Biochemist: What does the binder cover on this ABC transporter ATP-binding protein from Bacteroidota?

Structural biologist: A greasy, aromatic-rich patch on a helix and the loop leading into it, with charged residues scattered around the rim. Both the poses and the verdicts we discuss come from a structure prediction model, not from experiments.

Biochemist: Here are the two chains, starting with the target.
Target sequence: MVRIGNYSKSYNHRLVLQVPALELETGIYWLKGENGSGKTTFLKSVAGLLPFEGTIAVQGVSIKKNPINYRQLVSYAEAEPLYPTFLTGDDLLKFYRQTRKADSSQINTLAEALGVSNYSQHKIGAYSSGMAKKLSLVLAFTGAPKLILLDEPFITLDDHSQQILTNLIADVAQQGITFIISSHQPFEALLPVALAVANQTITPQPALC
Starting binder, 69 residues: KKKKIITNITKIVIKILIKVRGNPEKYKIALKLFQIFLEDIEEKDDDNEEEEEEEEERFIKLIWQLLLK

Backbone model:
Amino acid sequence: MVRIGNYSKSYNHRLVLQVPALELETGIYWLKGENGSGKTTFLKSVAGLLPFEGTIAVQGVSIKKNPINYRQLVSYAEAEPLYPTFLTGDDLLKFYRQTRKADSSQINTLAEALGVSNYSQHKIGAYSSGMAKKLSLVLAFTGAPKLILLDEPFITLDDHSQQILTNLIADVAQQGITFIISSHQPFEALLPVALAVANQTITPQPALC
Amino acid sequence: KKKKIITNITKIVIKILIKVRGNPEKYKIALKLFQIFLEDIEEKDDDNEEEEEEEEERFIKLIWQLLLK
Repeated sequence: MVRIGNYSKSYNHRLVLQVPALELETGIYWLKGENGSGKTTFLKSVAGLLPFEGTIAVQGVSIKKNPINYRQLVSYAEAEPLYPTFLTGDDLLKFYRQTRKADSSQINTLAEALGVSNYSQHKIGAYSSGMAKKLSLVLAFTGAPKLILLDEPFITLDDHSQQILTNLIADVAQQGITFIISSHQPFEALLPVALAVANQTITPQPALC
Repeated sequence: KKKKIITNITKIVIKILIKVRGNPEKYKIALKLFQIFLEDIEEKDDDNEEEEEEEEERFIKLIWQLLLK
């Protein structure tokens, strides 16, 4: 469960986003809105990568009061992941396994499911954008996060990989993991609850009734 | 140009090693990453200065995400 109170983010005194109150139960959420509406700003704030006014807590753990424990609960995959080109995918998989204290079977299963194990021995400088994206997704699922934030996770993936990712999200969500996913592409098979990002705020979209 | 990049990265890595010296696992990872970075720099052509600045930025970001988070 995600709890947000009196959140605001500004750059150079220009308000980007203001969220007075938002509570999310466990589930899959679609963060929808136009480019520049504040989707990435919101995701980065929840990921603990940006300073902000107000409060954000995940499972009762406040990012401002207990940042180390908070960051263990939340993972984030960027829209355009950039890694040092001289490292291999295997290097990153090893380092993230070690720092996230993950089981080696978990990360190997993730890497195989998304096809990363087919090229992870090669330097990242030789990766396509789709290859780098798949690597970043494996890293975001690594460990024991309770909230996974995905910024445009479906772009650059072929149809087969999009289906694998959709199935992975479904399986992990069934284990009680919450997702907030920014996407211009619909992913209705996961039955997400829409969160509209518009007018400098975020509102749950009600079901048509 | 290689010498300037190595000097800048060495200063950053030393600060990180000091911060993580109480965590043996993170300390070893920091040393390994620095070793790999230095080996890569020695293999590169000095003529590609902009590409090396982008690598430095990616490397610093990765170290931060892995070790200081």
Two binder helices do the work. Helix 2 sets I29, K32, L33, I36, F37 and D40 against the target's F95, L87 and F86. Helix 3 brings E55, R58, F59, K61, L62 and L66 along the target's loops and helix. The first edit is L66A, on helix 3, where the leucine packs against the target's F95, Y96 and T99. What does the smaller side chain do?

Structural biologist: L66A is predicted to impair binding, so the start remains the running best. The model finds no pose it trusts for A66. Alanine probably fills too little of this greasy pocket.

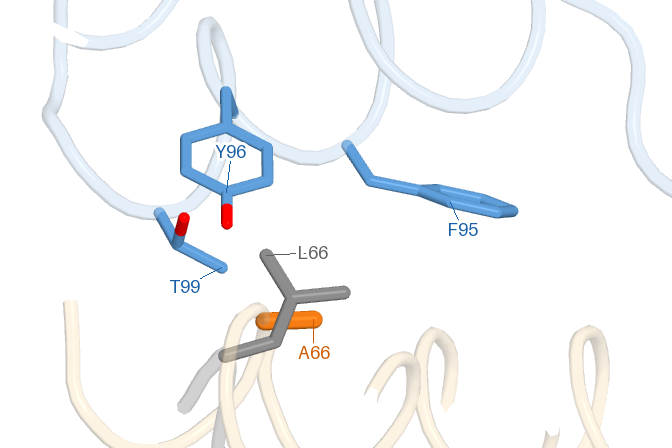
L66A laid onto the earlier design's pose: old side chain gray, new one orange, target residues F95, Y96 and T99 blue. Throughout, dashed lines are the polar contacts of just the one model drawn; the text goes by what most predictions agree on, which may be fewer bonds.

Biochemist: Next is F37Q. On helix 2, F37 stacks its ring against the target's F86. Can a polar side chain stand in?

Structural biologist: The edit is computed to be unfavorable, and the start is kept. Q37 has no reliable placement. A likely reason is that a polar amide is a poor partner for an aromatic ring.

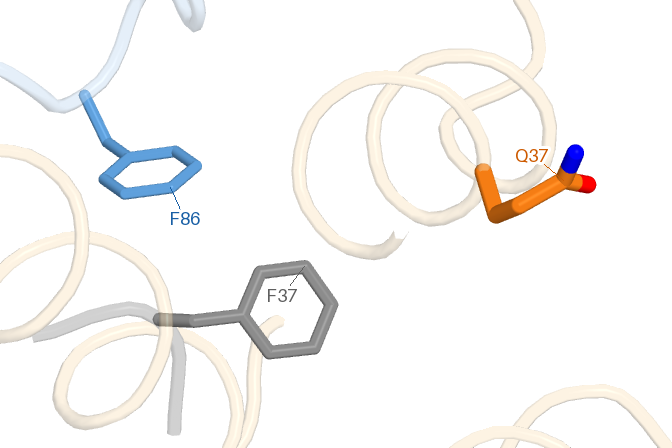
F37Q laid onto the earlier design's pose, with target residue F86.

Biochemist: K61R keeps the positive charge. K61, on helix 3, forms a salt bridge with the target's E78. Does arginine hold it?

Structural biologist: This mutant is less likely to bind, by the model, and is not carried forward. R61 comes without a confident pose, so there are no contacts to compare. Charge alone can't explain the loss, since both residues are positive.

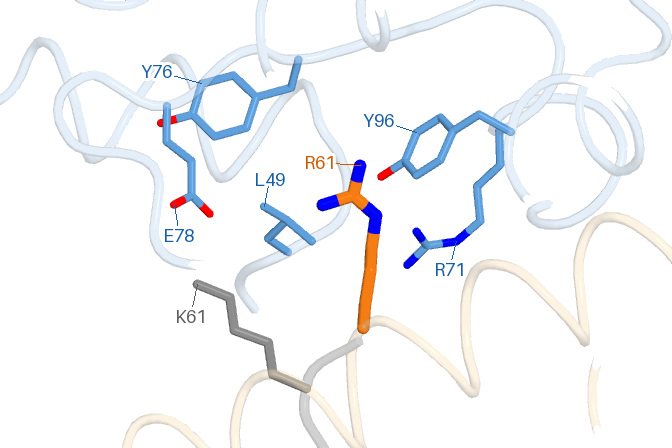
K61R, with target residues L49, R71, Y76, E78 and Y96.

Biochemist: Back to position 66, with L66I. The leucine still sits on F95, Y96 and T99, and isoleucine is just as greasy and about as large.

Structural biologist: Even so, predicted affinity decreases, and the running best is unchanged. The model can't place I66 with confidence. Size and polarity barely differ, so the side chain's shape may matter, but the contacts don't show it.

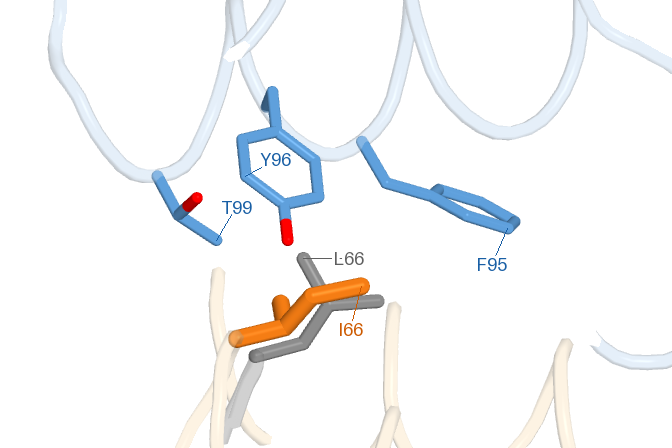
L66I, with target residues F95, Y96 and T99.

Biochemist: And L66R, which puts a long, charged side chain on the same three target residues?

Structural biologist: It is predicted to weaken binding, and the leucine stays. R66 also lacks a trustworthy pose. A charge is probably costly against so greasy a surface.

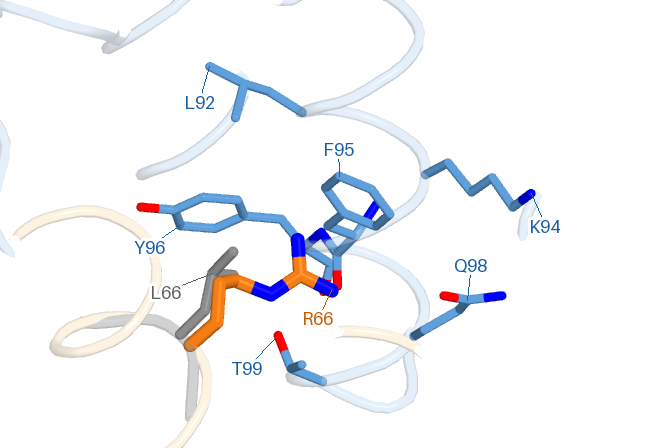
L66R laid onto the earlier design's pose, with target residues L92, K94, F95, Y96, Q98 and T99.

Biochemist: E55W moves to the start of helix 3. E55 hydrogen-bonds to both the side chain and the backbone of the target's T85, and touches P84. What happens with a large aromatic there?

Structural biologist: The tryptophan is computed to be unfavorable, so E55 is retained. No dependable pose emerges for W55. It probably can't replace both of the glutamate's hydrogen bonds to T85.

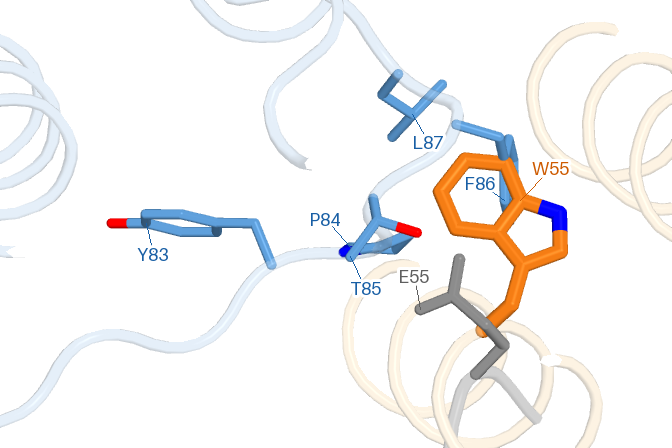
E55W laid onto the earlier design's pose, with target residues Y83, P84, T85, F86 and L87.

Biochemist: F59E is one turn further along helix 3. F59 packs against the target's F86. Does a negative charge work there?

Structural biologist: Predicted affinity hardly changes, and the edit is not adopted. The pose shifts: E59 now hydrogen-bonds to T85's side chain and backbone and still touches F86, while E55 loses its bond to T85's backbone. The new bonds may simply offset what is lost.

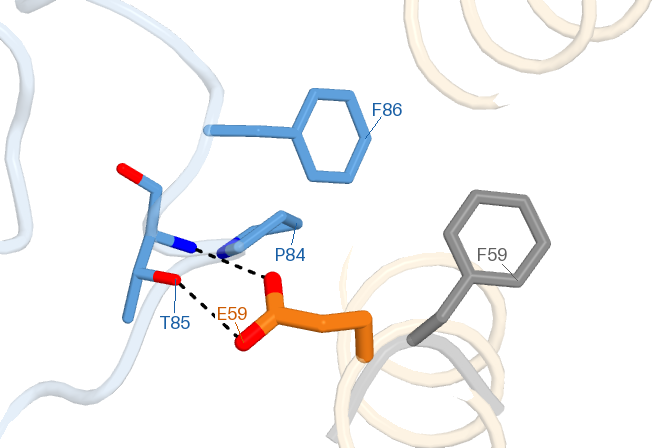
F59E, with the old binder laid onto the new pose and target residues P84, T85 and F86.

Biochemist: D40Y is at the far end of helix 2. D40 lies against the target's F86, an acid beside an aromatic ring. What does tyrosine do?

Structural biologist: D40Y is predicted to improve binding and becomes the running best. Y40 touches the same F86, though E55 loses P84 and F59 loses F86. An aromatic side chain probably suits a phenylalanine better than a charged one does.

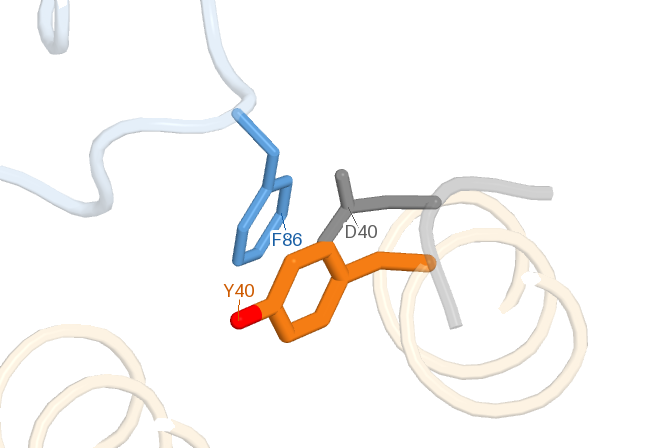
D40Y, with target residue F86.

Biochemist: On that background comes L33V. L33, mid-helix 2, now packs on the target's F95. Valine is one carbon shorter.

Structural biologist: The model rates this mutant far less likely to bind, and L33 stays. V33 has no confident placement. The shorter side chain may not reach the target's helix as well.

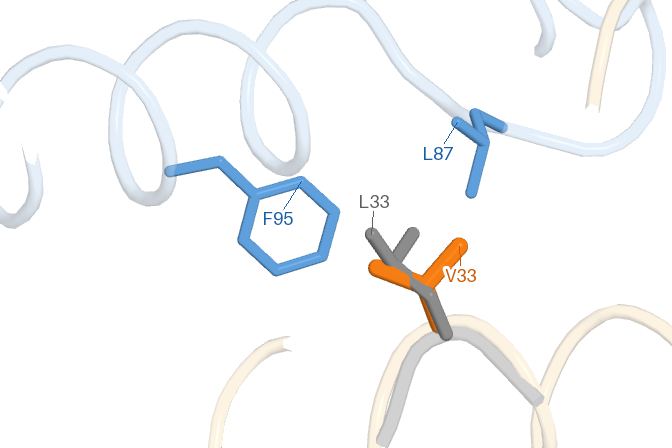
L33V, with target residues L87 and F95.

Biochemist: Position 55 returns with E55Q. The glutamate bonds to T85's side chain and backbone and packs on T85 and F86. The edit removes the charge but keeps nearly the same shape.

Structural biologist: E55Q is computed to be favorable and joins D40Y in the running best. Q55 keeps both hydrogen bonds to T85. Elsewhere, R58 gains one to the backbone of the target's Y83, and F59 regains F86. The site may simply need hydrogen bonding without a negative charge.

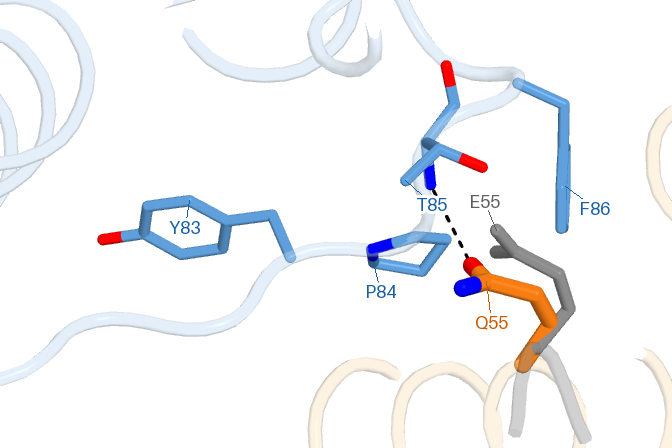
E55Q, with target residues Y83, P84, T85 and F86.

Biochemist: Now three edits at once: Q55M, L66Y and L68M. Q55 bonds to T85, L66 packs on F95, Y96 and T99, and L68 just grazes the target's R71.

Structural biologist: Together they are predicted to weaken binding severely, and all three are dropped. None of the new side chains has a reliable pose. Methionine can't make the glutamine's side-chain hydrogen bonds, which may contribute, but the mutant can't say which edit does the harm.

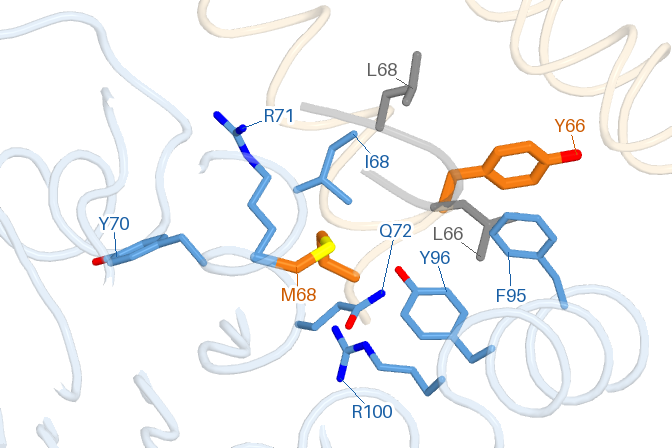
L66Y and L68M, with target residues I68, Y70, R71, Q72, F95, Y96 and R100.

Biochemist: I36K puts a charge in the middle of helix 2, where I36 packs on the target's F86 and L87.

Structural biologist: Predicted affinity increases, and K36 enters the running best. It still lies along F86 and L87, and adds a salt bridge with the target's D91. F59 loses F86 again. The likely gain is the paired charge, with the lysine's long carbon chain still covering the greasy residues.

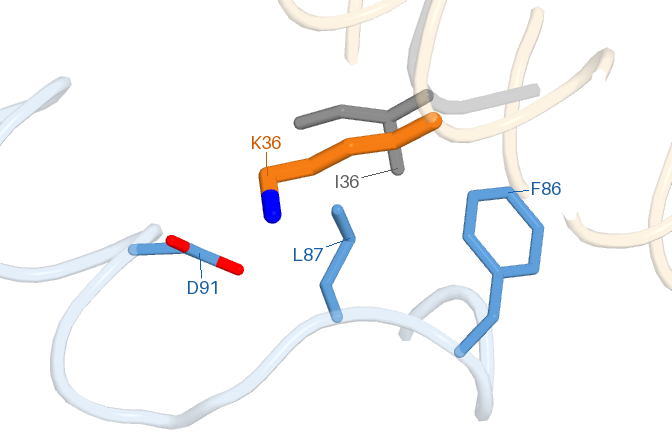
I36K, with target residues F86, L87 and D91.

Biochemist: K69Q is at the binder's C-terminal end. K69 packs against the target's R71, positive beside positive. Does removing the charge help?

Structural biologist: It makes little difference to predicted binding, so K69 stays. Q69 rests on R71 as before. Any repulsion here probably costs little.

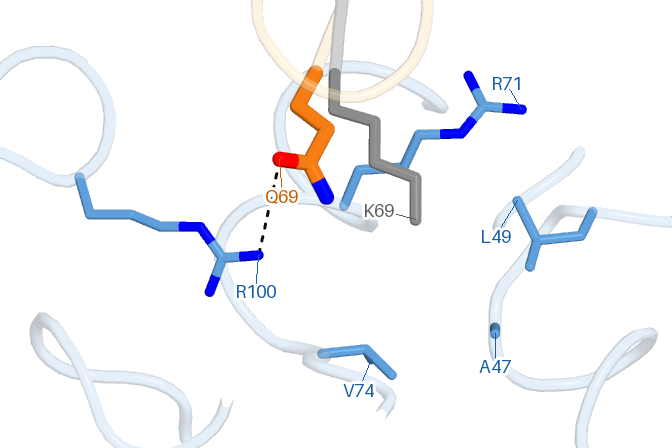
K69Q, with target residues A47, L49, R71, V74 and R100.

Biochemist: L66V tries another greasy side chain in place of the leucine on F95, Y96 and T99.

Structural biologist: L66V is predicted to impair binding by a wide margin, and the running best stands. Yet V66 touches the same three residues, and F59 and L62 even gain contacts, while K32 loses F95. The contacts don't account for so large a drop.

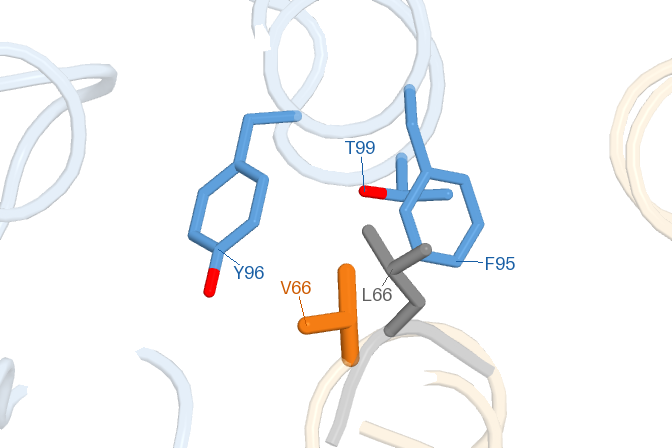
L66V, with target residues F95, Y96 and T99.

Biochemist: Another triple: K32E, L62F and Q65R. K32 packs on F95 but sits near the target's K94, a like charge. L62 packs on P84 and L92. Q65 makes only slight contact with L49 and E78.

Structural biologist: The combination is predicted to strengthen binding, and all three edits are carried forward. E32 pairs with K94. F62 spreads over Y83, P84, L87, L92, F95 and Y96. R65 forms a salt bridge with E78 and hydrogen-bonds to the backbone of Y76. Matched charges and a larger aromatic surface are plausible causes, but their shares can't be separated.

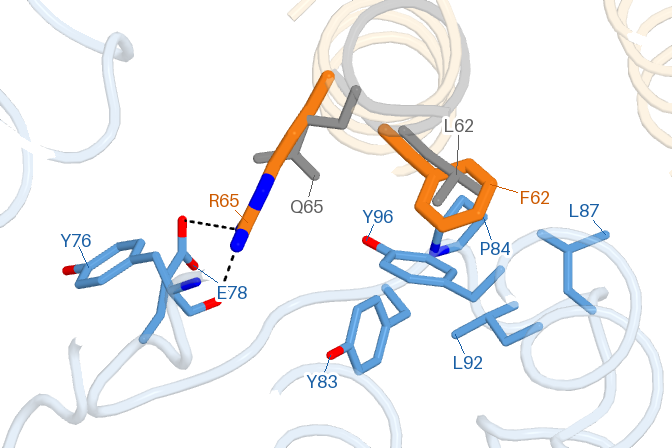
L62F and Q65R, with target residues Y76, E78, Y83, P84, L87, L92 and Y96.

Biochemist: F37M returns to the phenylalanine on F86, this time with a flexible greasy side chain.

Structural biologist: The model sees no real difference, so F37 is kept. M37 still packs on F86, though F59 loses it. Greasy contact, rather than an aromatic ring, may be what this position needs.

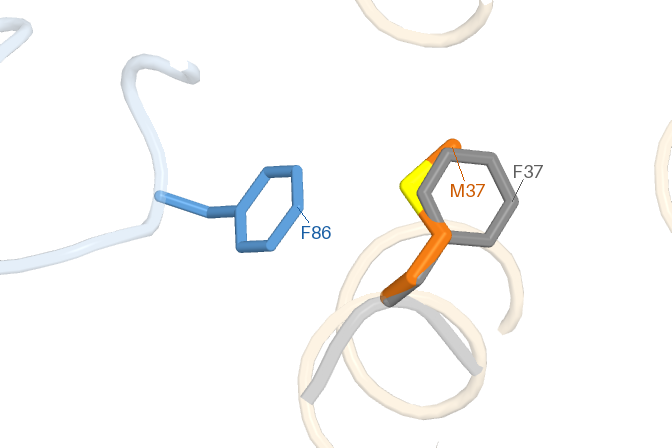
F37M, with target residue F86.

Biochemist: So which design comes out on top?

Structural biologist: The one carrying D40Y, E55Q, I36K, K32E, L62F and Q65R. It is predicted to bind far better than the start, with a confident interface.
Best design: KKKKIITNITKIVIKILIKVRGNPEKYKIALELFQKFLEYIEEKDDDNEEEEEEQEERFIKFIWRLLLK

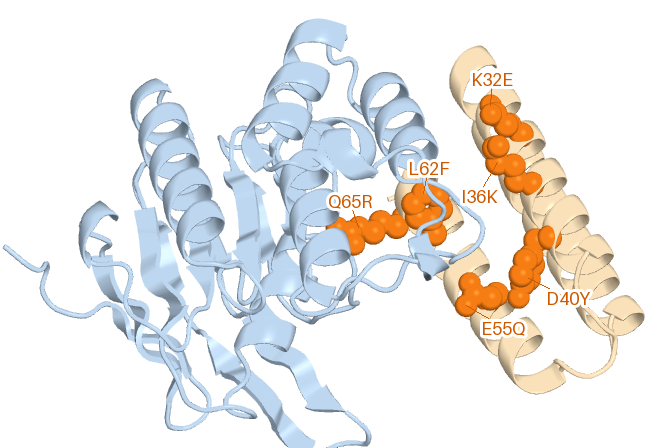
The whole final complex, target pale blue and binder pale orange, with the side chains that differ from the start as orange spheres.

Biochemist: What does this target want from a binder, then?

Structural biologist: The predictions favor a greasy core with matched charges around it. Keep leucine at 66, against F95, Y96 and T99: alanine, isoleucine, valine and arginine all score worse there, and tyrosine fails in a triple. Keep leucine at 33 too, since valine does much worse. Position 37 needs a greasy side chain on F86, where methionine matches phenylalanine but glutamine doesn't. At 40, tyrosine is favored over aspartate.

Biochemist: And the polar positions?

Structural biologist: At 55, the predictions favor a neutral side chain that can hydrogen-bond to T85: glutamine over glutamate, and not tryptophan. Lysine at 36 suits D91. Glutamate at 32, facing K94, phenylalanine at 62 and arginine at 65, facing E78, look promising, but they were only tested together. Positions 59 and 69 tolerate the single changes tried. Avoid shrinking the leucines, putting a charge at 66, or assuming that a similar residue is a safe swap: K61R and L66I both look conservative, and both are predicted to bind less well.